The target, a DUF5067 domain-containing protein from Eggerthia catenaformis: MKKILLILAILLTVGCSSKDNVKSEETYSLKEYHQIINKIQSGSVTPHKPYFQARLFYSSMNNSYRYDLIIDKPKGTYKNIKCLSYSSYKKDSYHPSLGLFDTKQYSLKSNYIDKGKSYYKGISLSGLVTKKSPLKCYFEYTDDTNQRKHFIFEVNYET

The starting nanobody: QVQLQESGGGLVQAGGSLRLSCAASGRTDSINAMGWFRKAPGKEREFVAAIPWGDGTTYYADSVKGRFAFSRDNAKNTVYLQMNSLKPEDTAVYYCVAEGVRVDDDDRVHVILYWGQGTQVTVSS

A model of the two together, with the target as the first chain:
Amino acid sequence: MKKILLILAILLTVGCSSKDNVKSEETYSLKEYHQIINKIQSGSVTPHKPYFQARLFYSSMNNSYRYDLIIDKPKGTYKNIKCLSYSSYKKDSYHPSLGLFDTKQYSLKSNYIDKGKSYYKGISLSGLVTKKSPLKCYFEYTDDTNQRKHFIFEVNYET
Amino acid sequence: QVQLQESGGGLVQAGGSLRLSCAASGRTDSINAMGWFRKAPGKEREFVAAIPWGDGTTYYADSVKGRFAFSRDNAKNTVYLQMNSLKPEDTAVYYCVAEGVRVDDDDRVHVILYWGQGTQVTVSS
């Protein structure tokens, strides 16, 4: 009886979606994405500027705006970046992100570019919104002492 | 640029099934993940399912978990959404989406979302 119950429990968890590699609601990438959204919505925003340049541009579309958030000119080392740009004026539930939904690494380092080691010149996040506004950005990285850090900052748009 | 073409939408009775397809063309080597969103009248677009291109793990919204199955065909750059046990509340325009991660000629990483035109799914009671 205990063996049958264990087999049934396993079959119930696997039988829900055996081919699609579905994890429960606790899958790392999707759970992490929603946790980041919750942190941003709670209003926990650091007041200091990051040690890189962040610029936000809007372009007009038919009945919306495209934004481009550009992060570059790092004044330090930012390894294995996870970031997300957030606007409260999005018409959908998706906020552009980097490093949350794949296994590739993205790094920025002062005066250093090596695409073979995943060190790039900059990052650009693009999205569609109904209204121009400042954006909030979650930014997580490993520093040059191998410590994992994160912060949330706000970017005003260029005119 | 990435272009997305959805197909497979239509009218179905509650309890029925539909299979949506989305074919990607263009610079498909820049695709990092693909997914499905839906838009019902009077509601915001909502996430339905996604598959990261790298690891193949599929993610589902709670409202469709156990009923929908997302899969891909590497050879054709095509993803599928098998929708079973359909309910009237699944009625929506379903959009294929691709998250493109592209490195430009100036060594910058661009994260861009590409959207399909949408396909209507209507579930009658």

The site centres on the target strand from Gly122 to Ser126, which pairs with the binder's CDR3 through backbone hydrogen bonds. Around it, the target offers hydrophobic side chains (Tyr94, Leu98, Phe101, Tyr106, Tyr120) and charged ones (Asp72, Asp92, Asp102, Lys115, Lys121). Residues are numbered sequentially along each chain, not by an antibody scheme.

All structures and outcomes here are computed, not measured. Each trial changes the template, the best binder so far, and is compared with it.

Q: What do Pro52→Thr in CDR2 and Glu99→Lys in CDR3 do to the starting nanobody?

A: It is predicted to bind better, and both changes enter the template. Glu99 hydrogen-bonds to target Tyr94 but sits near the negative target Asp102, so lysine may relieve a repulsion. In the shifted pose, Lys99 rests against target Leu8, while Thr52 gives up proline's contact with target Phe101. Neither change can be credited alone.

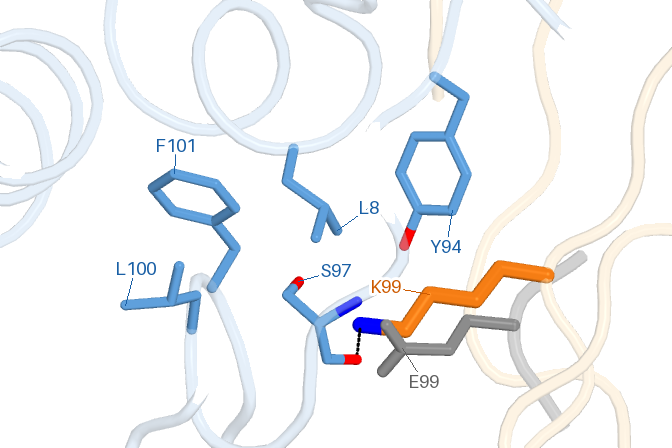
Glu99→Lys, with the old side chain gray, the new one orange, and target residues including Leu8 and Tyr94 blue. Only one of the repeated predictions is pictured each time, with dashes for its possible hydrogen bonds; the discussion ignores those that don't recur across predictions.

Q: How do Gly35→Ala in CDR1 and Tyr59→Trp in CDR2 fare?

A: Predicted binding is about the same, so the template stays. Neither residue at 35 makes steady contact. Tryptophan keeps tyrosine's contact with target Glu26 but loses those with target Ile10 and Leu11, which suggests that these matter little.

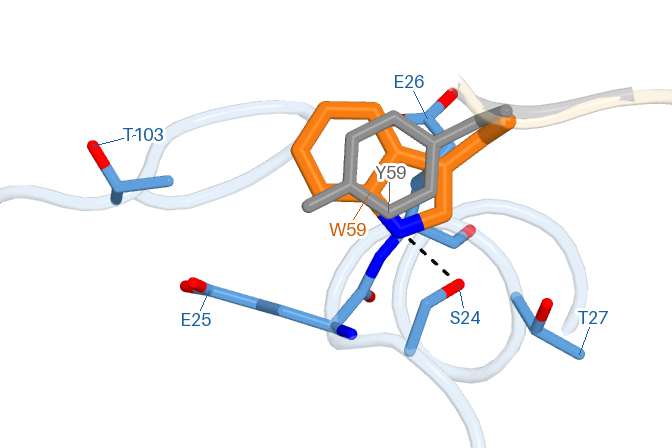
Tyr59→Trp near target Glu26 and Thr27, with the old binder laid onto the new pose.

Q: What about Asn32→Lys in CDR1 with Asp107→Gly in CDR3?

A: This design is predicted to bind about as well, and is not kept. Lys32 loses asparagine's hydrogen bond to target Asp102. Gly107 gives up packing against target Ile113 and a salt bridge to target Lys115. Perhaps in compensation, binder Val103 and the backbone of binder Asp104 now engage that lysine.

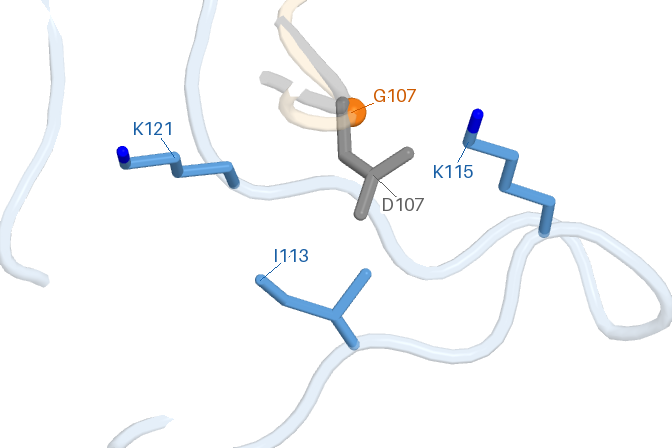
Asp107→Gly with target Ile113, Lys115 and Lys121.

Q: What follows from Thr57→Ile in CDR2 and Val111→Ala in CDR3?

A: The variant is predicted to bind worse and is dropped. Val111 lies against target Ser97, Leu98 and Leu125. The shorter alanine loses that packing and a backbone hydrogen bond to target Ser126, probably outweighing Ile57's new contacts with target Val14 and Thr27.

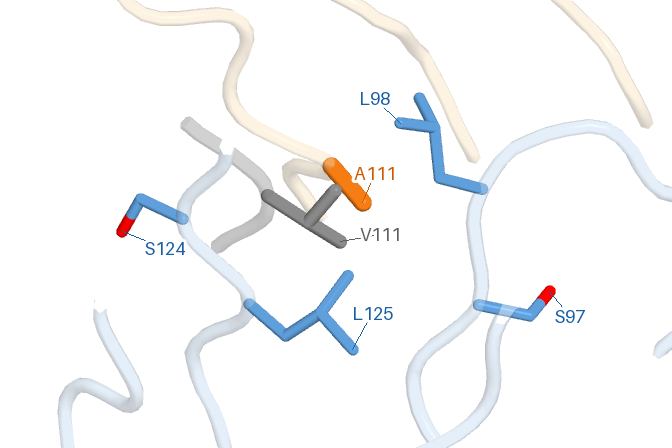
Val111→Ala beside target Leu98, Ser124 and Leu125.

Q: What happens with Asp107→Gly and Leu113→Ile, both in CDR3?

A: The result is predicted to bind better and becomes the template. Binder Ile113 keeps leucine's contact with target Tyr94 and adds target Pro96, so its branching may fit this hydrophobic surface more closely. Gly107 retains the backbone pairing with target Lys121, and binder Val103 and Asp104 again engage target Lys115. The earlier glycine trial has a different second change, so the contributions cannot be separated.

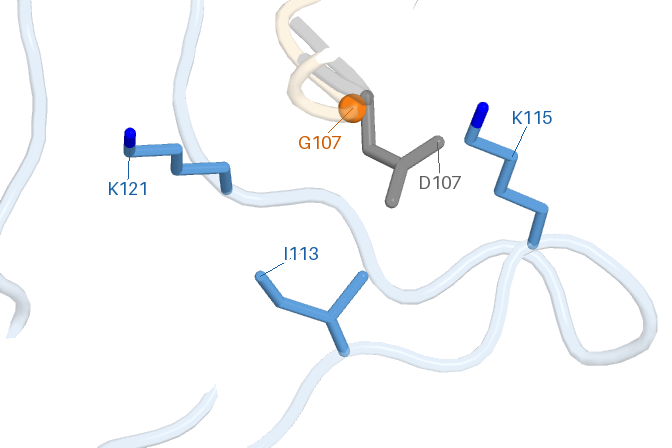
Asp107→Gly beside target Ile113, Lys115 and Lys121.

Q: How does CDR3 respond to Gly107→Thr with Val111→Ile?

A: Predicted binding is far worse, and neither change is kept. Thr107 presses against target Ile113 and Lys115, while Ile111 keeps valine's contacts and adds target Ser97. The pose moves, however, and binder Asn32 and Asp104 lose their hydrogen bonds to the target. The added bulk may displace more useful interactions.

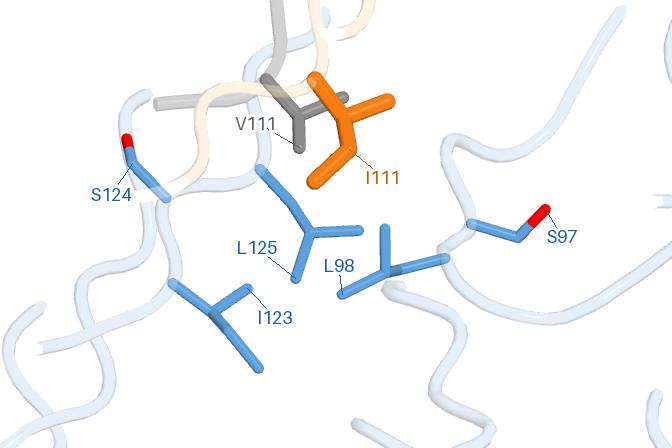
Val111→Ile among target Ser97, Leu98 and Leu125.

Q: What comes of Ala33→Asn in CDR1 and Arg108→Leu in CDR3?

A: The nanobody is predicted to bind better, and both are carried forward. Ala33 only grazes target Phe101, whereas asparagine hydrogen-bonds to its backbone. Arg108 forms a salt bridge with target Asp72 but lies near the positive target Arg55 and Lys121. Leucine lies along target Gly122, Ile123 and Ser124, plausibly supplying packing without the repulsion.

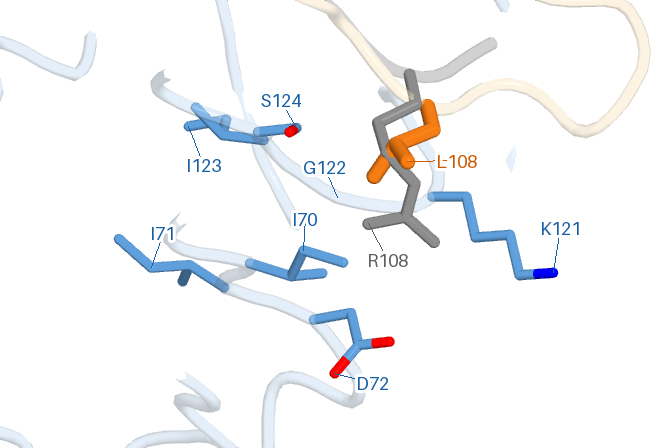
Arg108→Leu near target Asp72, Lys121, Ile123 and Ser124.

Q: And Thr58→Tyr in CDR2 with Ile113→Asn in CDR3?

A: This version is predicted to bind worse, so the template stands. Polar asparagine only brushes target Tyr94 and Pro96, where isoleucine sits snugly, and this is a likely cost. Binder Arg45 and Val97 also lose contacts. Both residues at 58 touch the target only lightly.

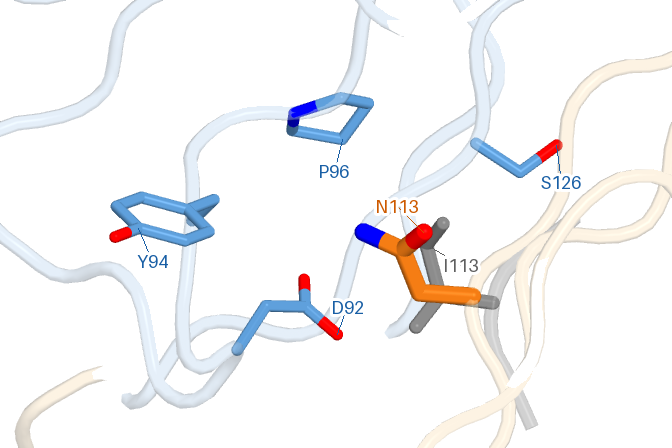
Ile113→Asn with target Asp92, Tyr94 and Pro96.

Q: What is the effect of Asn33→Ala in CDR1 and Ile113→Val in CDR3?

A: Worse binding is predicted, and both are set aside. Alanine loses the hydrogen bond to target Phe101, and binder Lys99 loses one to target Ser97. The smaller Val113 still meets target Tyr94 and Pro96, but binder Val97 parts from that tyrosine. Either change could be responsible.

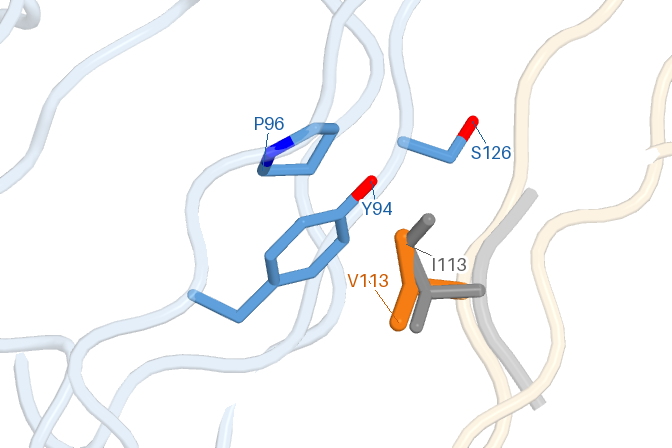
Ile113→Val against target Tyr94, Pro96 and Ser126.

Q: How do Asp104→Thr and Asp106→Leu in CDR3 fare?

A: The design is predicted to bind worse and is discarded. Thr104 lacks aspartate's backbone hydrogen bond to target Lys115, while position 106 makes only glancing contact either way. Removing negative charge near target Lys115 and Lys121 may also reduce attraction.

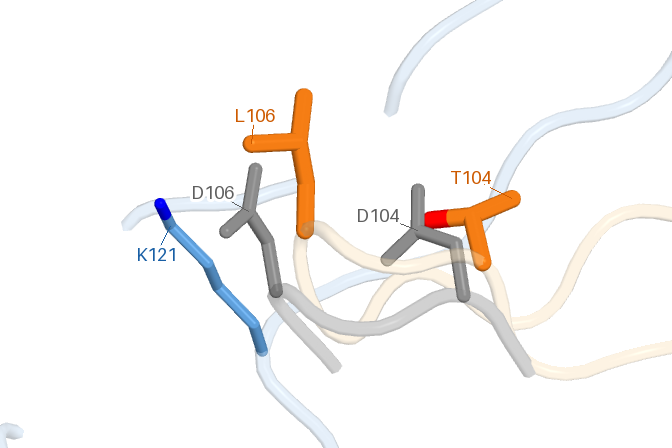
Asp104→Thr and Asp106→Leu with target Lys121.

Q: What do Leu108→Thr and Val109→Ile do in CDR3?

A: With these the nanobody is predicted to bind far worse, so the template holds. Threonine loses leucine's packing against target Ser124. Ile109 keeps valine's backbone pairing and its contacts with target Leu98, Tyr106 and Tyr120, and adds target Ile123. These modest differences do not explain so large a drop.

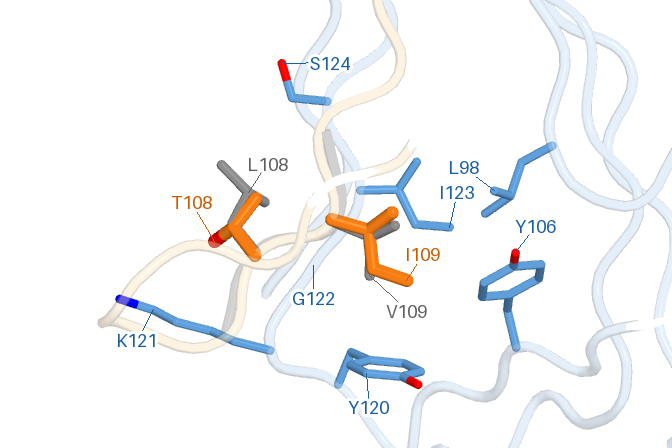
Leu108→Thr and Val109→Ile near target Leu98, Tyr106, Tyr120 and Ser124.

Q: What about Tyr59→Leu in CDR2 with Asp104→His in CDR3?

A: The prediction is far worse binding, and neither is adopted. In the template, Tyr59 rests against target Glu26 and Phe101, and leucine holds neither contact. His104 loses the backbone hydrogen bond to target Lys115. Weakening separate parts of the interface together may account for the result.

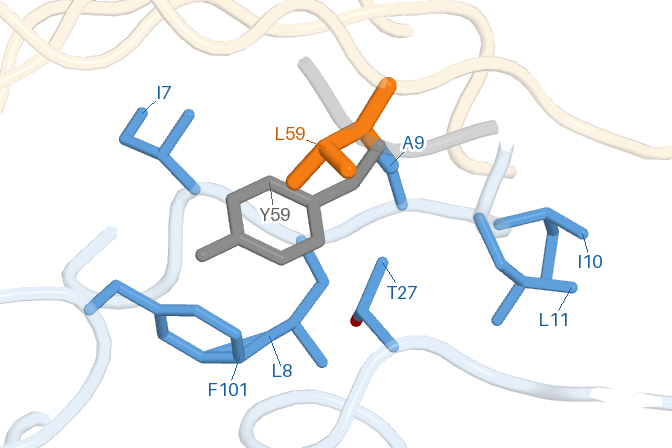
Tyr59→Leu near target Ile10, Leu11, Thr27 and Phe101.

Q: What happens with Tyr59→Pro in CDR2 and Gly107→Phe in CDR3?

A: This variant is also predicted to bind far worse and is dropped. Proline loses the aromatic ring's packing and merely skims target Leu30. Phe107 settles against target Ile113 and Lys115 and, as with threonine there, binder Asp104's hydrogen bond disappears.

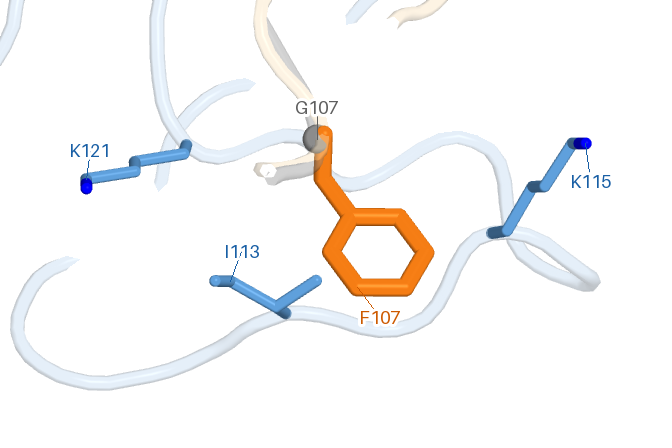
Gly107→Phe beside target Ile113, Lys115 and Lys121.

Q: Where do Asn32→Lys in CDR1 and Leu108→Tyr in CDR3 lead?

A: They give a design predicted to bind worse, which is not kept. Lys32 replaces a hydrogen bond to target Asp102 with a salt bridge. Tyr108 leaves target Ile123 and Ser124, reaching target Ile70 and hydrogen-bonding to target Asp72. As the pose shifts, binder Phe37 and Val97 lose target Tyr94 and binder Arg45 loses target Asp92, which may outweigh the new bonds.

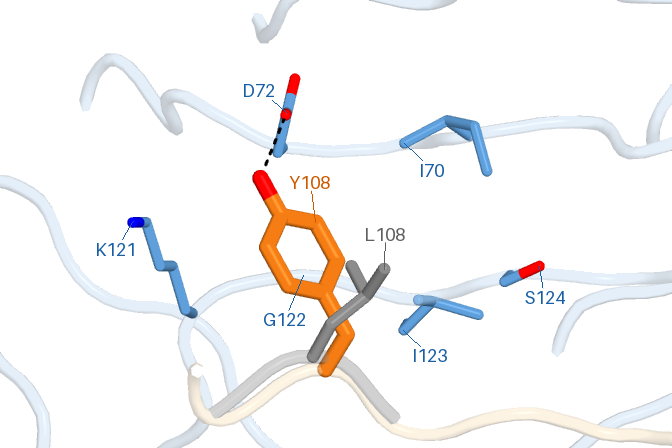
Leu108→Tyr among target Ile70, Asp72, Lys121 and Gly122.

Q: What results from Asp55→Glu in CDR2 and Asp105→Ser in CDR3?

A: Binding is predicted to be worse, leaving the template as it is. Either acid at 55 touches target Thr103, and either residue at 105 just grazes target Lys115. The contacts offer no explanation, though losing a negative charge near that lysine might matter.

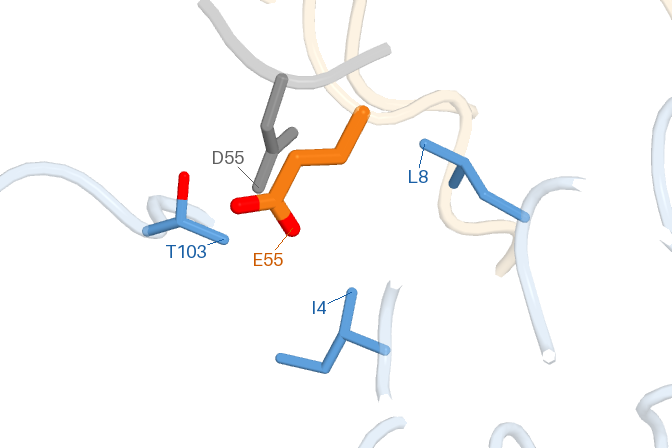
Asp55→Glu with target Ile4, Leu8 and Thr103.

Q: How do Gly107→Thr and Ile113→Phe in CDR3 turn out?

A: The design is predicted to bind far worse and is set aside. Thr107 again meets target Ile113 and Lys115 while binder Asp104 loses its hydrogen bond. Phe113 still covers target Tyr94 and Pro96, but binder Arg45 and Val97 lose their contacts nearby, perhaps because the ring is too bulky.

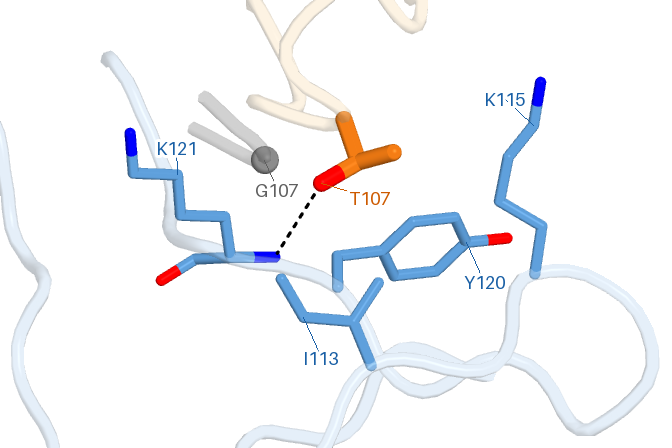
Gly107→Thr near target Ile113, Lys115, Tyr120 and Lys121.

The best design overall: QVQLQESGGGLVQAGGSLRLSCAASGRTDSINNMGWFRKAPGKEREFVAAITWGDGTTYYADSVKGRFAFSRDNAKNTVYLQMNSLKPEDTAVYYCVAKGVRVDDDGLVHVIIYWGQGTQVTVSS

It carries Ala33→Asn, Pro52→Thr, Glu99→Lys, Asp107→Gly, Arg108→Leu and Leu113→Ile. It is predicted to bind far better than the start, with a confidently modelled interface.

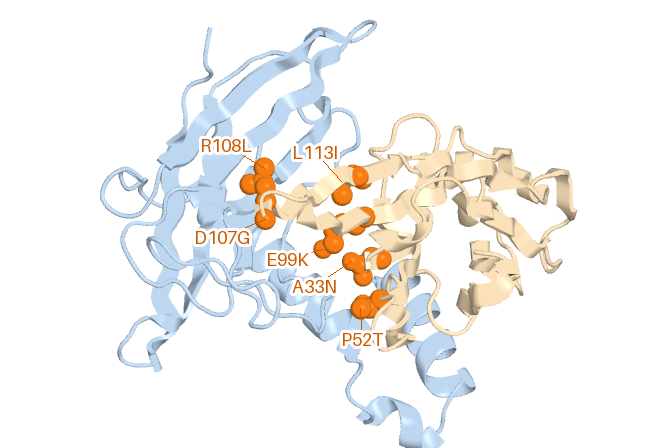
The final complex, with the target pale blue, the binder pale orange, and side chains that differ from the start as orange spheres.

The predictions favor a CDR3 that pairs with the target backbone through binder positions 107, 109 and 111. Valines at 109 and 111 cover the patch around target Leu98, Leu108 lies along the strand, and binder Ile113 fits against target Tyr94 and Pro96. Glycine at 107 appears to leave room for binder Val103 and Asp104 to reach target Lys115.

Around this core, they favor an aromatic residue at binder position 59 and polar side chains at 32, 33, 52 and 99. In the best design, the polar ones hydrogen-bond to the target loop from Ser97 to Asp102, mostly to its backbone.

Because the changes come in pairs, single-position preferences remain inferences. The predictions suggest avoiding like charges across the interface, any side chain at binder position 107, resized valines at 109 and 111, and polar, smaller or aromatic replacements at 108 and 113. They also argue against stripping the binder's aspartates at 104 to 106 from beside the target's lysines.